Shaping a nanobody against a bacterial Hpt domain

A methionine projecting from a helix lies at the heart of this site, with tyrosines, other nonpolar side chains and several acidic residues around it. The target is a bacterial Hpt domain-containing protein, possibly just one domain of it, and the binder is a 125-residue nanobody. Every structure here, and every gain, loss or tie, came from computation rather than measurement.

Target sequence: MTGDGLSSPVDLSYLQEYTDGDTEMIASLLDVFRETVSESLEVLKSAIQDPSMASWKSAAHKLKGAAGYVGATHMKALCDTAQNMDEGTLEEKQARFNEILYSYERVTLFLKERKL

Starting nanobody: QVQLVESGGGVVQTGDSLMLSCTVSGHISGIIILGWFRQTPRKQREFVAAILWNSARTIYGNSVKGRFTVSRDNAKNMVYLRMNSLKPEDTAVYFCAVHRLGEDSSGDTVIYVYWGQGTQVTVSS

Predicted starting complex, target first:
């Protein structure tokens, strides 16, 4: 098998650079990341059925920022795509939500394997 | 551009308390962490304490946990470090730092780190 399964869902060098390698600060940034993503995913999910795009775009923007600062570049790209939707059917929004959720699950497993 | 100004340093005795302040100004949108680091001539810079912008959650280095408290005043864009039960080993130059989300020239999200000038804390035996 080839594809995205071979690429790292997180580039830890981002966190190491920003924290000067401090392990407690890295752990705290990751805690903030998990809290932000958990909260924003709930908002994004609820926004699937909202005909207004405001909550959708706001949640996607927060997810994109969080993914960016931890080095989850694939997740960040998916969030960027969602943020830039000017409109969307329920089906389209569900698809974008599902792929963001899957990318976050990959990030979570990666971090767990490293005891982060 | 983010500007950081520390104040409140000085010379105190073992067991005393001291409070440092950091005023944050300039382009403050996108800040995610405000923190304190310290430096002695013989060691690499050491993490002291930080406060996370959105959740207000605080984190502490092991050597200061239980003695130091970090807090903020969002209305004044200020971050504080209250240092209790000071020891000679707390003697250092203390730096305020901000981690801010920004974009590079390609439009990619990056973290920028800004540092203050530092304030000296000296704890006498």
């Amino acid at each position: 098998m080839t594809g995205d399964g071979l690429s790292s869902p997180v580039d830890l060098s981002y966190l190491q650079e920003y924290t000067d390698g401090d392990t407690e600060m890295i752990a705290s940034l990751l805690d903030v990341f998990r809290e932000t993503v958990s909260e924003s995913l709930e908002v994004l999910k609820s926004a699937i059925q909202d005909p207004s795009m405001a909550s959708w775009k706001s949640a996607a923007h927060k997810l994109k920022g969080a993914a960016g600062y931890v080095g989850a570049t694939h997740m960040k790209a998916l969030c960027d795509t969602a943020q830039n939707m000017d409109e969307g059917t329920l089906e389209e929004k569900q698809a974008r939500f599902n792929e963001i959720l899957y990318s976050y699950e990959r990030v979570t497993l990666f971090l767990k394997e490293r005891k982060l | 551009q983010v500007q950081l100004v520390e104040s409140g340093g000085g010379v105190v005795q073992t067991g005393d308390s001291l409070m440092l302040s950091c005023t944050v100004s300039g382009h403050i949108s996108g800040i995610i962490i405000l923190g304190w680091f310290r430096q002695t001539p013989r060691k690499q810079r050491e993490f002291v304490a930080a406060i996370l912008w959105n959740s207000a959650r605080t984190i502490y280095g092991n050597s200061v946990k239980g003695r130091f408290t970090v807090s903020r005043d969002n209305a004044k864009n200020m971050v504080y470090l209250r240092m209790n039960s000071l020891k000679p080993e707390d003697t250092a130059v203390y730096f305020c730092a901000v981690h801010r989300l920004g974009e590079d020239s390609s439009g990619d999200t990056v973290i920028y780190v800004y540092w203050g000038q530092g304030t000296q804390v000296t704890v006498s035996s």

Residues are numbered sequentially along each chain, not by an antibody scheme. In the starting model, the target's Met25 was surrounded by the binder's Ile33 in CDR1, Phe37 and Phe47 in the framework, and His99 in CDR3. Each round altered the parent sequence, meaning the best design up to that point, and was compared with it.

Round 1. Arg57Phe replaced a CDR2 arginine that formed a salt bridge with the target's Glu35. The variant ranked worse and was dropped. Its pose was too uncertain to read contacts from, but phenylalanine cannot pair with a carboxylate, so the missing charge was a plausible cause.

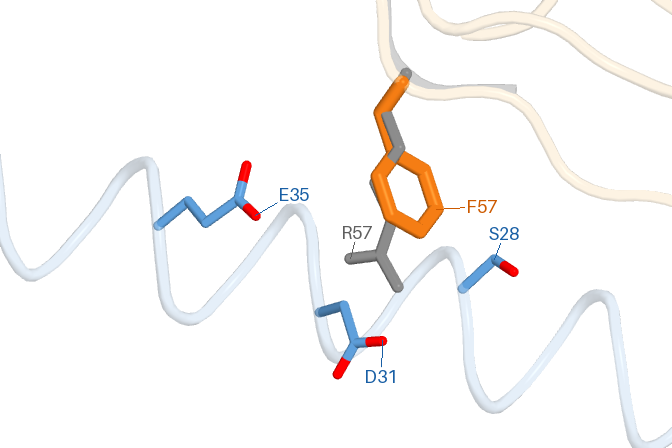
Arg57Phe overlaid on the parent pose near target Ser28, Asp31 and Glu35, with the old side chain gray, the new one orange and target residues blue. In every panel, a dashed line is a polar contact in that particular model; the discussion ignores those that don't recur across predictions.

Round 2. Ile33Leu altered a CDR1 side chain that lay against the target's Met25 and Leu29. Computed binding went down, and Ile33 stayed. No reliable pose emerged. Leucine is as large and greasy as isoleucine but branches farther from the backbone, which suggests that shape mattered here.

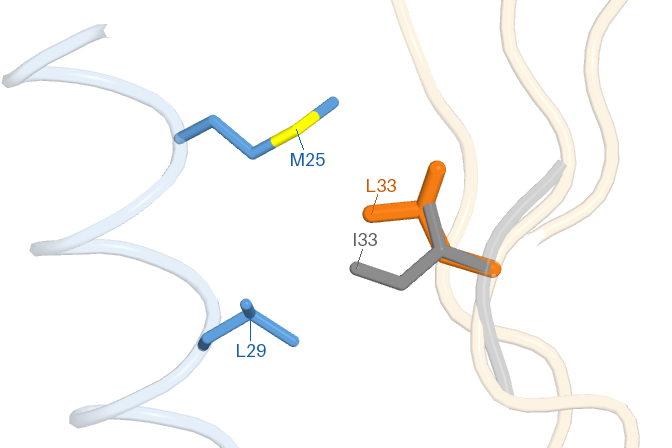
Ile33Leu overlaid on the parent pose beside target Met25 and Leu29.

Round 3. Thr109Arg was made in CDR3, where the threonine only grazed the target's Tyr14, Gly68 and Lys76. The change was computed to be unfavorable and was discarded. The variant could not be placed with confidence; a long, positive side chain may have been unwelcome so near the target's lysine.

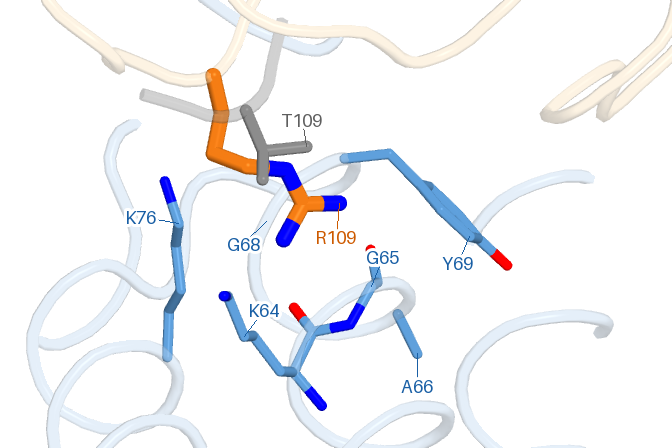
Thr109Arg overlaid on the parent pose near target Lys64, Gly65, Gly68, Tyr69 and Lys76.

Round 4. Ile111Asn/Val113Thr made two CDR3 positions polar. Ile111 had rested on the target's Tyr18 and Tyr69, while Val113 just brushed Tyr18. The pair came out behind in the prediction and was not kept. With no dependable pose, lost nonpolar packing against the tyrosines was only a likely explanation, and neither change could be blamed alone.

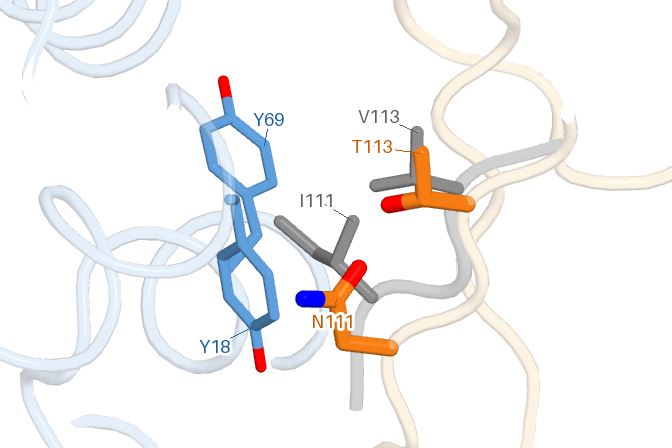
Ile111Asn/Val113Thr overlaid on the parent pose beside target Tyr18 and Tyr69.

Round 5. Leu52Phe put an aromatic ring in place of the CDR2 leucine that packed against the target's Val32. It ranked worse, leaving the parent sequence as it was. The binding mode was unresolved, though a rigid ring may have been too bulky against this helix.

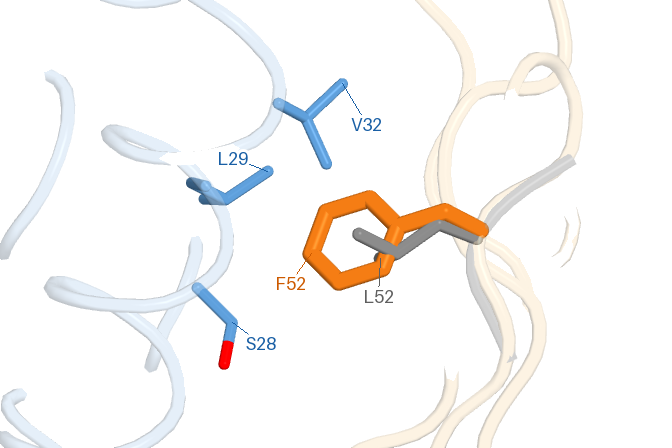
Leu52Phe overlaid on the parent pose near target Ser28, Leu29 and Val32.

Round 6. Ile33Trp/Leu52Val enlarged the residue touching the target's Met25 and Leu29 and shortened the one touching its Val32. Together they were expected to hurt, and both were dropped. The model gave no trustworthy pose. Tryptophan may have crowded the interface or valine may have fallen short, but the round could not separate the two.

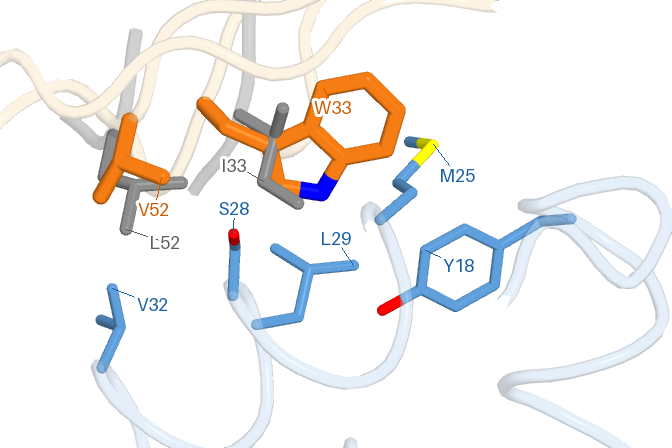
Ile33Trp/Leu52Val with target Tyr18, Met25, Ser28, Leu29 and Val32.

Round 7. Thr109Ser removed a methyl group from the CDR3 threonine that skimmed the target's Tyr14, Gly68 and Lys76. The prediction was about level, so the parent sequence was retained. The pose was uncertain, but the tie was consistent with a methyl group that contributed little at this stage.

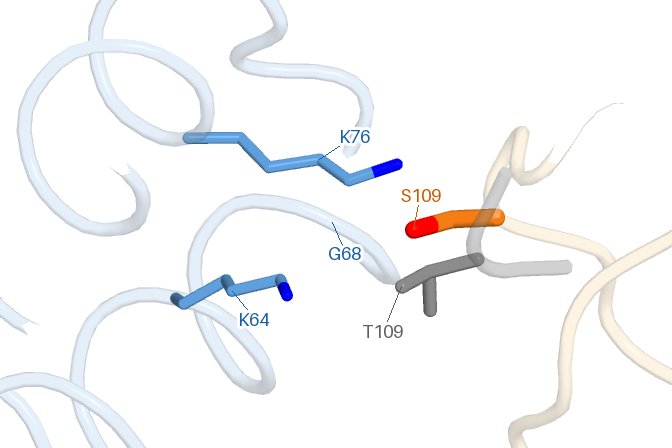
Thr109Ser overlaid on the parent pose near target Lys64, Gly68 and Lys76.

Round 8. Asp108Thr neutralized a CDR3 aspartate in marginal contact with the target's Lys76. Computed binding fell, and the aspartate was kept. No firm pose was available to explain this. Opposite charges attract even without close packing, so the aspartate may have done more than its light touch implied.

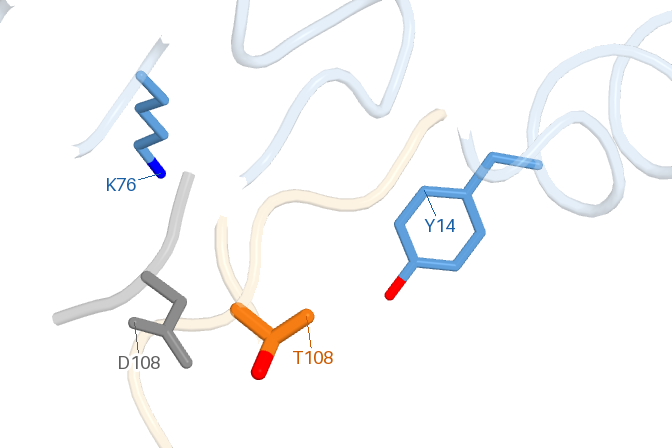
Asp108Thr with target Tyr14 and Lys76.

Round 9. Ser55Gly removed the side chain of a CDR2 serine that hardly reached the target's Glu35. This variant ranked better and became the parent sequence. Gly55 made no lasting target contact, but the binder's Ile32 and Ile33 both gained packing on the target's Val32, while binder His99 lost its hydrogen bond to the backbone of target Tyr18. Glycine permits backbone angles that other residues resist, and may have let the neighboring loops settle closer to the helix.

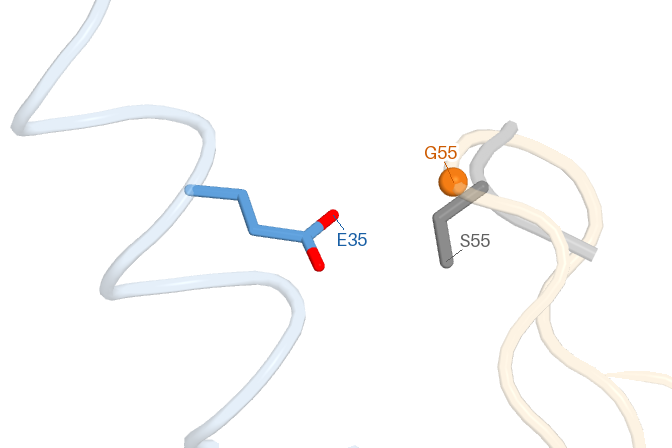
Ser55Gly near target Glu35, with the old binder laid onto the new pose.

Round 10. Leu52Ile/Ile59Ser changed two CDR2 residues, which packed on the target's Val32 and Ser28 respectively. The pair came out far ahead in the prediction, and both were carried forward. Ile52 still lay on Val32, Ser59 only grazed the target's Glu24 and Ser28, and binder His99 regained its hydrogen bond. A small hydroxyl may have suited that polar patch, and isoleucine may have fitted the valine more snugly, but neither change was tested alone.

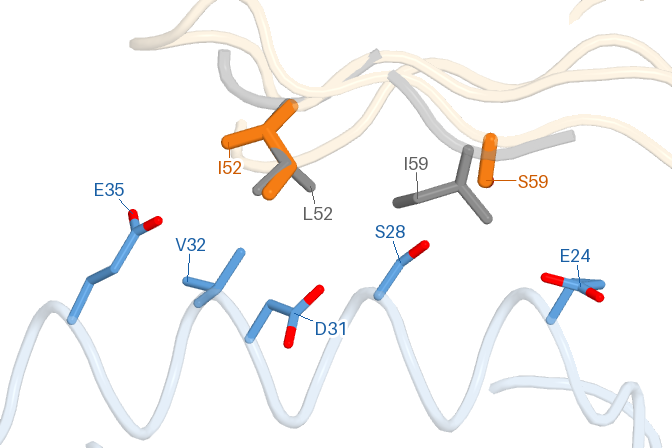
Leu52Ile/Ile59Ser with target Glu24, Ser28, Asp31, Val32 and Glu35.

Round 11. Asn54Arg introduced a positive charge at a CDR2 position that had no consistent contact with the target. It was computed to be strongly unfavorable and was rejected. Arg54 just reached the target's Glu35, without forming a salt bridge. The contacts did not explain so large a drop; perhaps the loop's shape depended on the asparagine.

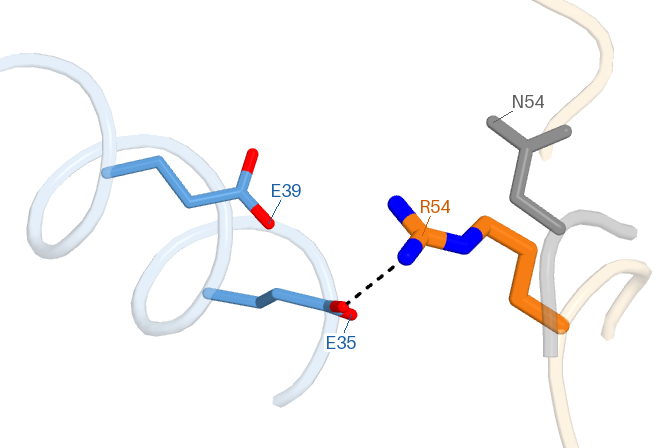
Asn54Arg with target Glu35 and Glu39.

Round 12. Ile32Leu altered the binder's CDR1 isoleucine, which now sat against the target's Val32. The variant ranked worse and was set aside. Leu32 touched both Val32 and Tyr69 of the target. Elsewhere, binder Ser59 gained a hydrogen bond to target Ser28 and binder Val110 packed on target Tyr18, while binder Phe47 lost contact with target Asp22. These mixed shifts offered no clear reason for the decline.

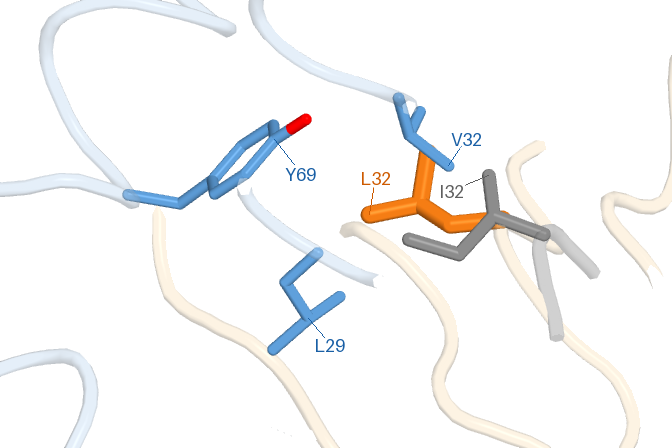
Ile32Leu with target Leu29, Val32 and Tyr69.

Round 13. His99Tyr replaced the CDR3 histidine that packed on the target's Met25 and hydrogen-bonded to the backbone of its Tyr18. Computed binding rose sharply, making this the new parent sequence. Tyr99 kept the Met25 contact but not the hydrogen bond. Methionine packs well against aromatic rings, and the larger ring probably covered it well enough to outweigh that loss.

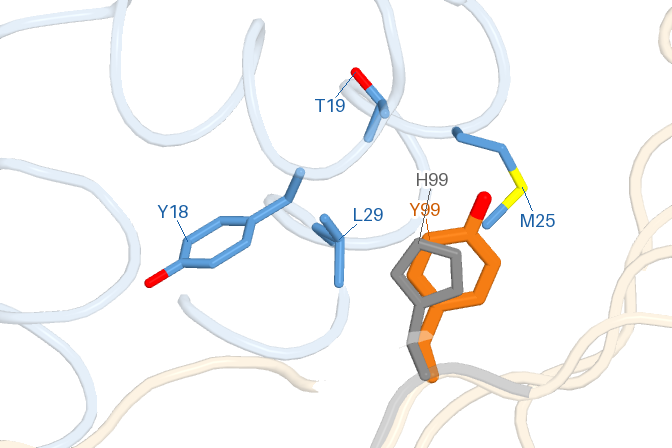
His99Tyr with target Tyr18, Thr19, Met25 and Leu29.

Round 14. Ile32Leu was tried with Tyr99 in place, the binder's isoleucine still resting on the target's Val32. The two designs ranked about equally, and Ile32 remained. Leucine again added the target's Tyr69, and framework Arg45 formed a salt bridge with target Asp20. The extra contacts brought no predicted benefit.

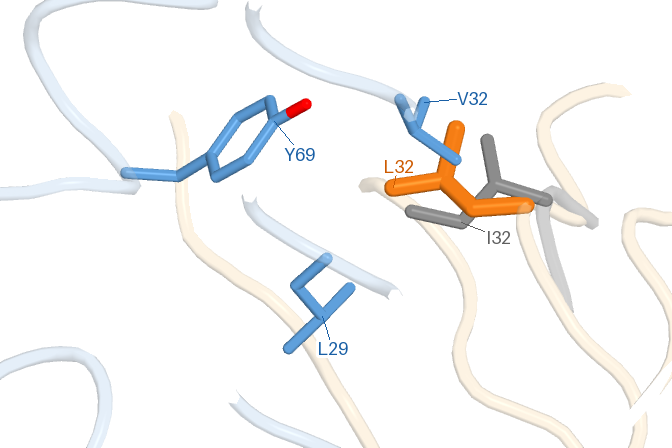
Ile32Leu in the Tyr99 background, with target Leu29, Val32 and Tyr69.

Round 15. Ile33Trp/Ile52Met changed two neighbors on the same target helix: Ile33 packed on its Met25, Ser28, Leu29 and Val32, and Ile52 on Val32. The variant fell far behind in the prediction and was discarded. It had no credible pose. Tryptophan probably overfilled a close-fitting space, although it was never tried alone and the flexible methionine may have shared the blame.

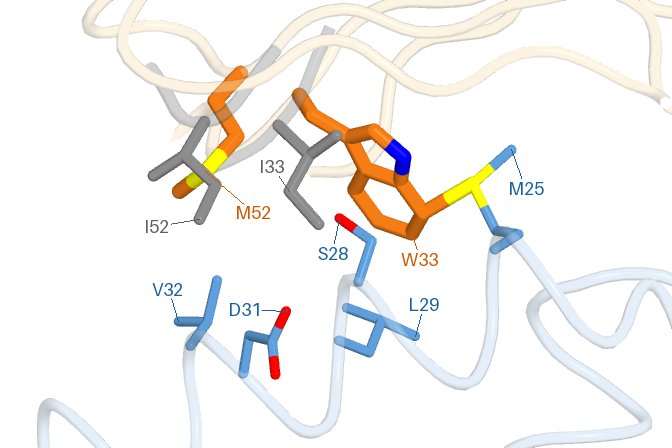
Ile33Trp/Ile52Met with target Met25, Ser28, Leu29, Asp31 and Val32.

Round 16. Ile32Leu/Val110Ile combined changes to the CDR1 residue on the target's Val32 and a CDR3 valine that brushed its Tyr18. Computed binding was essentially unchanged, so neither was adopted. Leu32 reached the target's Tyr69 as well as Val32, Ile110 packed on Tyr18, and binder Tyr99 gained contact with target Leu29. Once more, broader packing did not improve the prediction.

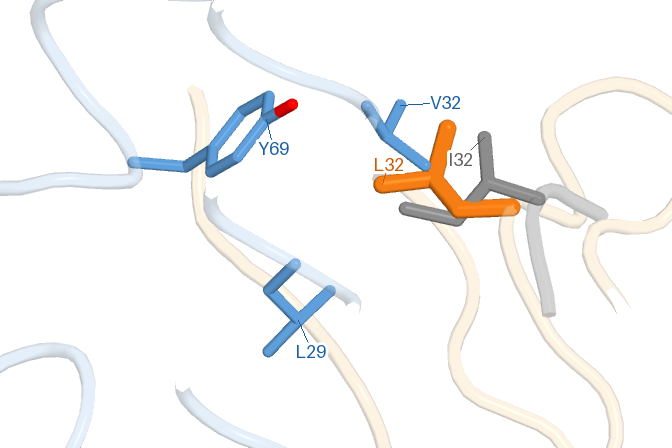
Ile32Leu with target Leu29, Val32 and Tyr69.

Round 17. Thr109Ser was revisited, with the CDR3 threonine now packed against the target's Gly65. This time the change was expected to hurt, and Thr109 stayed. Serine kept the Gly65 contact, but binder Ile111 lost its packing on target Leu29. The methyl group may have come to steady the loop once the threonine sat against the helix, which would fit the earlier tie.

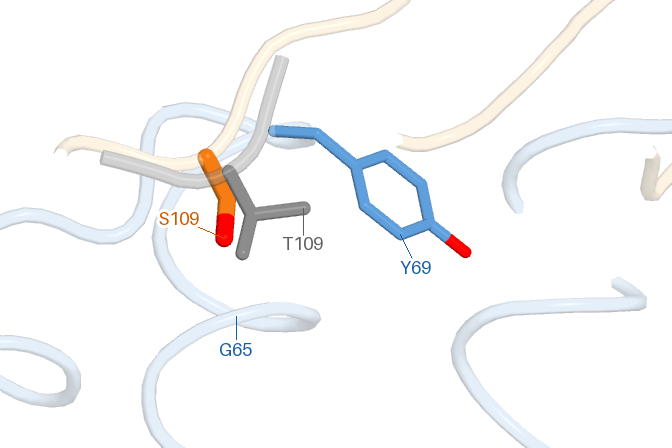
Thr109Ser with target Gly65 and Tyr69.

The best design overall came from round 13 and carried Leu52Ile/Ser55Gly/Ile59Ser/His99Tyr. It ranked far better than the starting nanobody, and its interface was predicted with confidence.

Final nanobody: QVQLVESGGGVVQTGDSLMLSCTVSGHISGIIILGWFRQTPRKQREFVAAIIWNGARTSYGNSVKGRFTVSRDNAKNMVYLRMNSLKPEDTAVYFCAVYRLGEDSSGDTVIYVYWGQGTQVTVSS

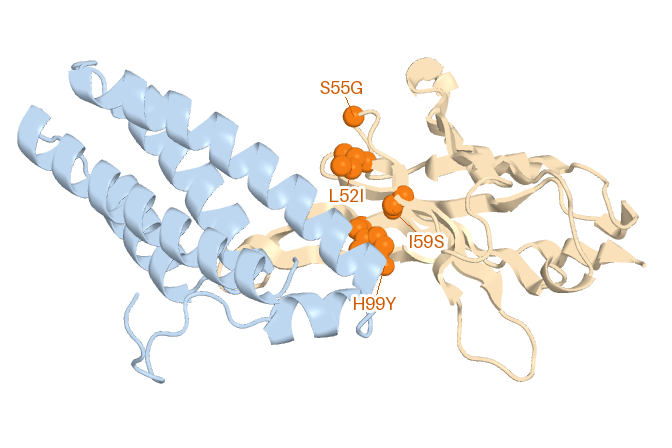
The whole final complex, with the target pale blue, the binder pale orange and side chains that differ from the start as orange spheres.

The predictions favor a binder that surrounds the target's Met25 with aromatic rings, here Phe37, Phe47 and Tyr99, with tyrosine clearly preferred to histidine at 99. They favor compact, branched nonpolar side chains beside it: binder Ile33 across the target's Met25, Ser28, Leu29 and Val32, and binder Ile32 and Ile52 on Val32. In CDR3, Leu101 covers the target's Tyr69, Ile111 spans its Tyr18, Leu29 and Tyr69, and Thr109 fits against its Gly65.

At the edges, the models favor complementary charges, with binder Arg57 paired to target Asp31 (Glu35 at the start) and binder Asp108 to target Lys76. They also favor glycine at binder position 55, and serine at 59 when combined with Ile52. The predictions argue against removing either charge, against leucine at 33, phenylalanine at 52 and arginine at 54 or 109, and, less directly, against tryptophan at 33 or polar residues at 111 and 113 together. Added contacts alone were a poor guide to computed binding.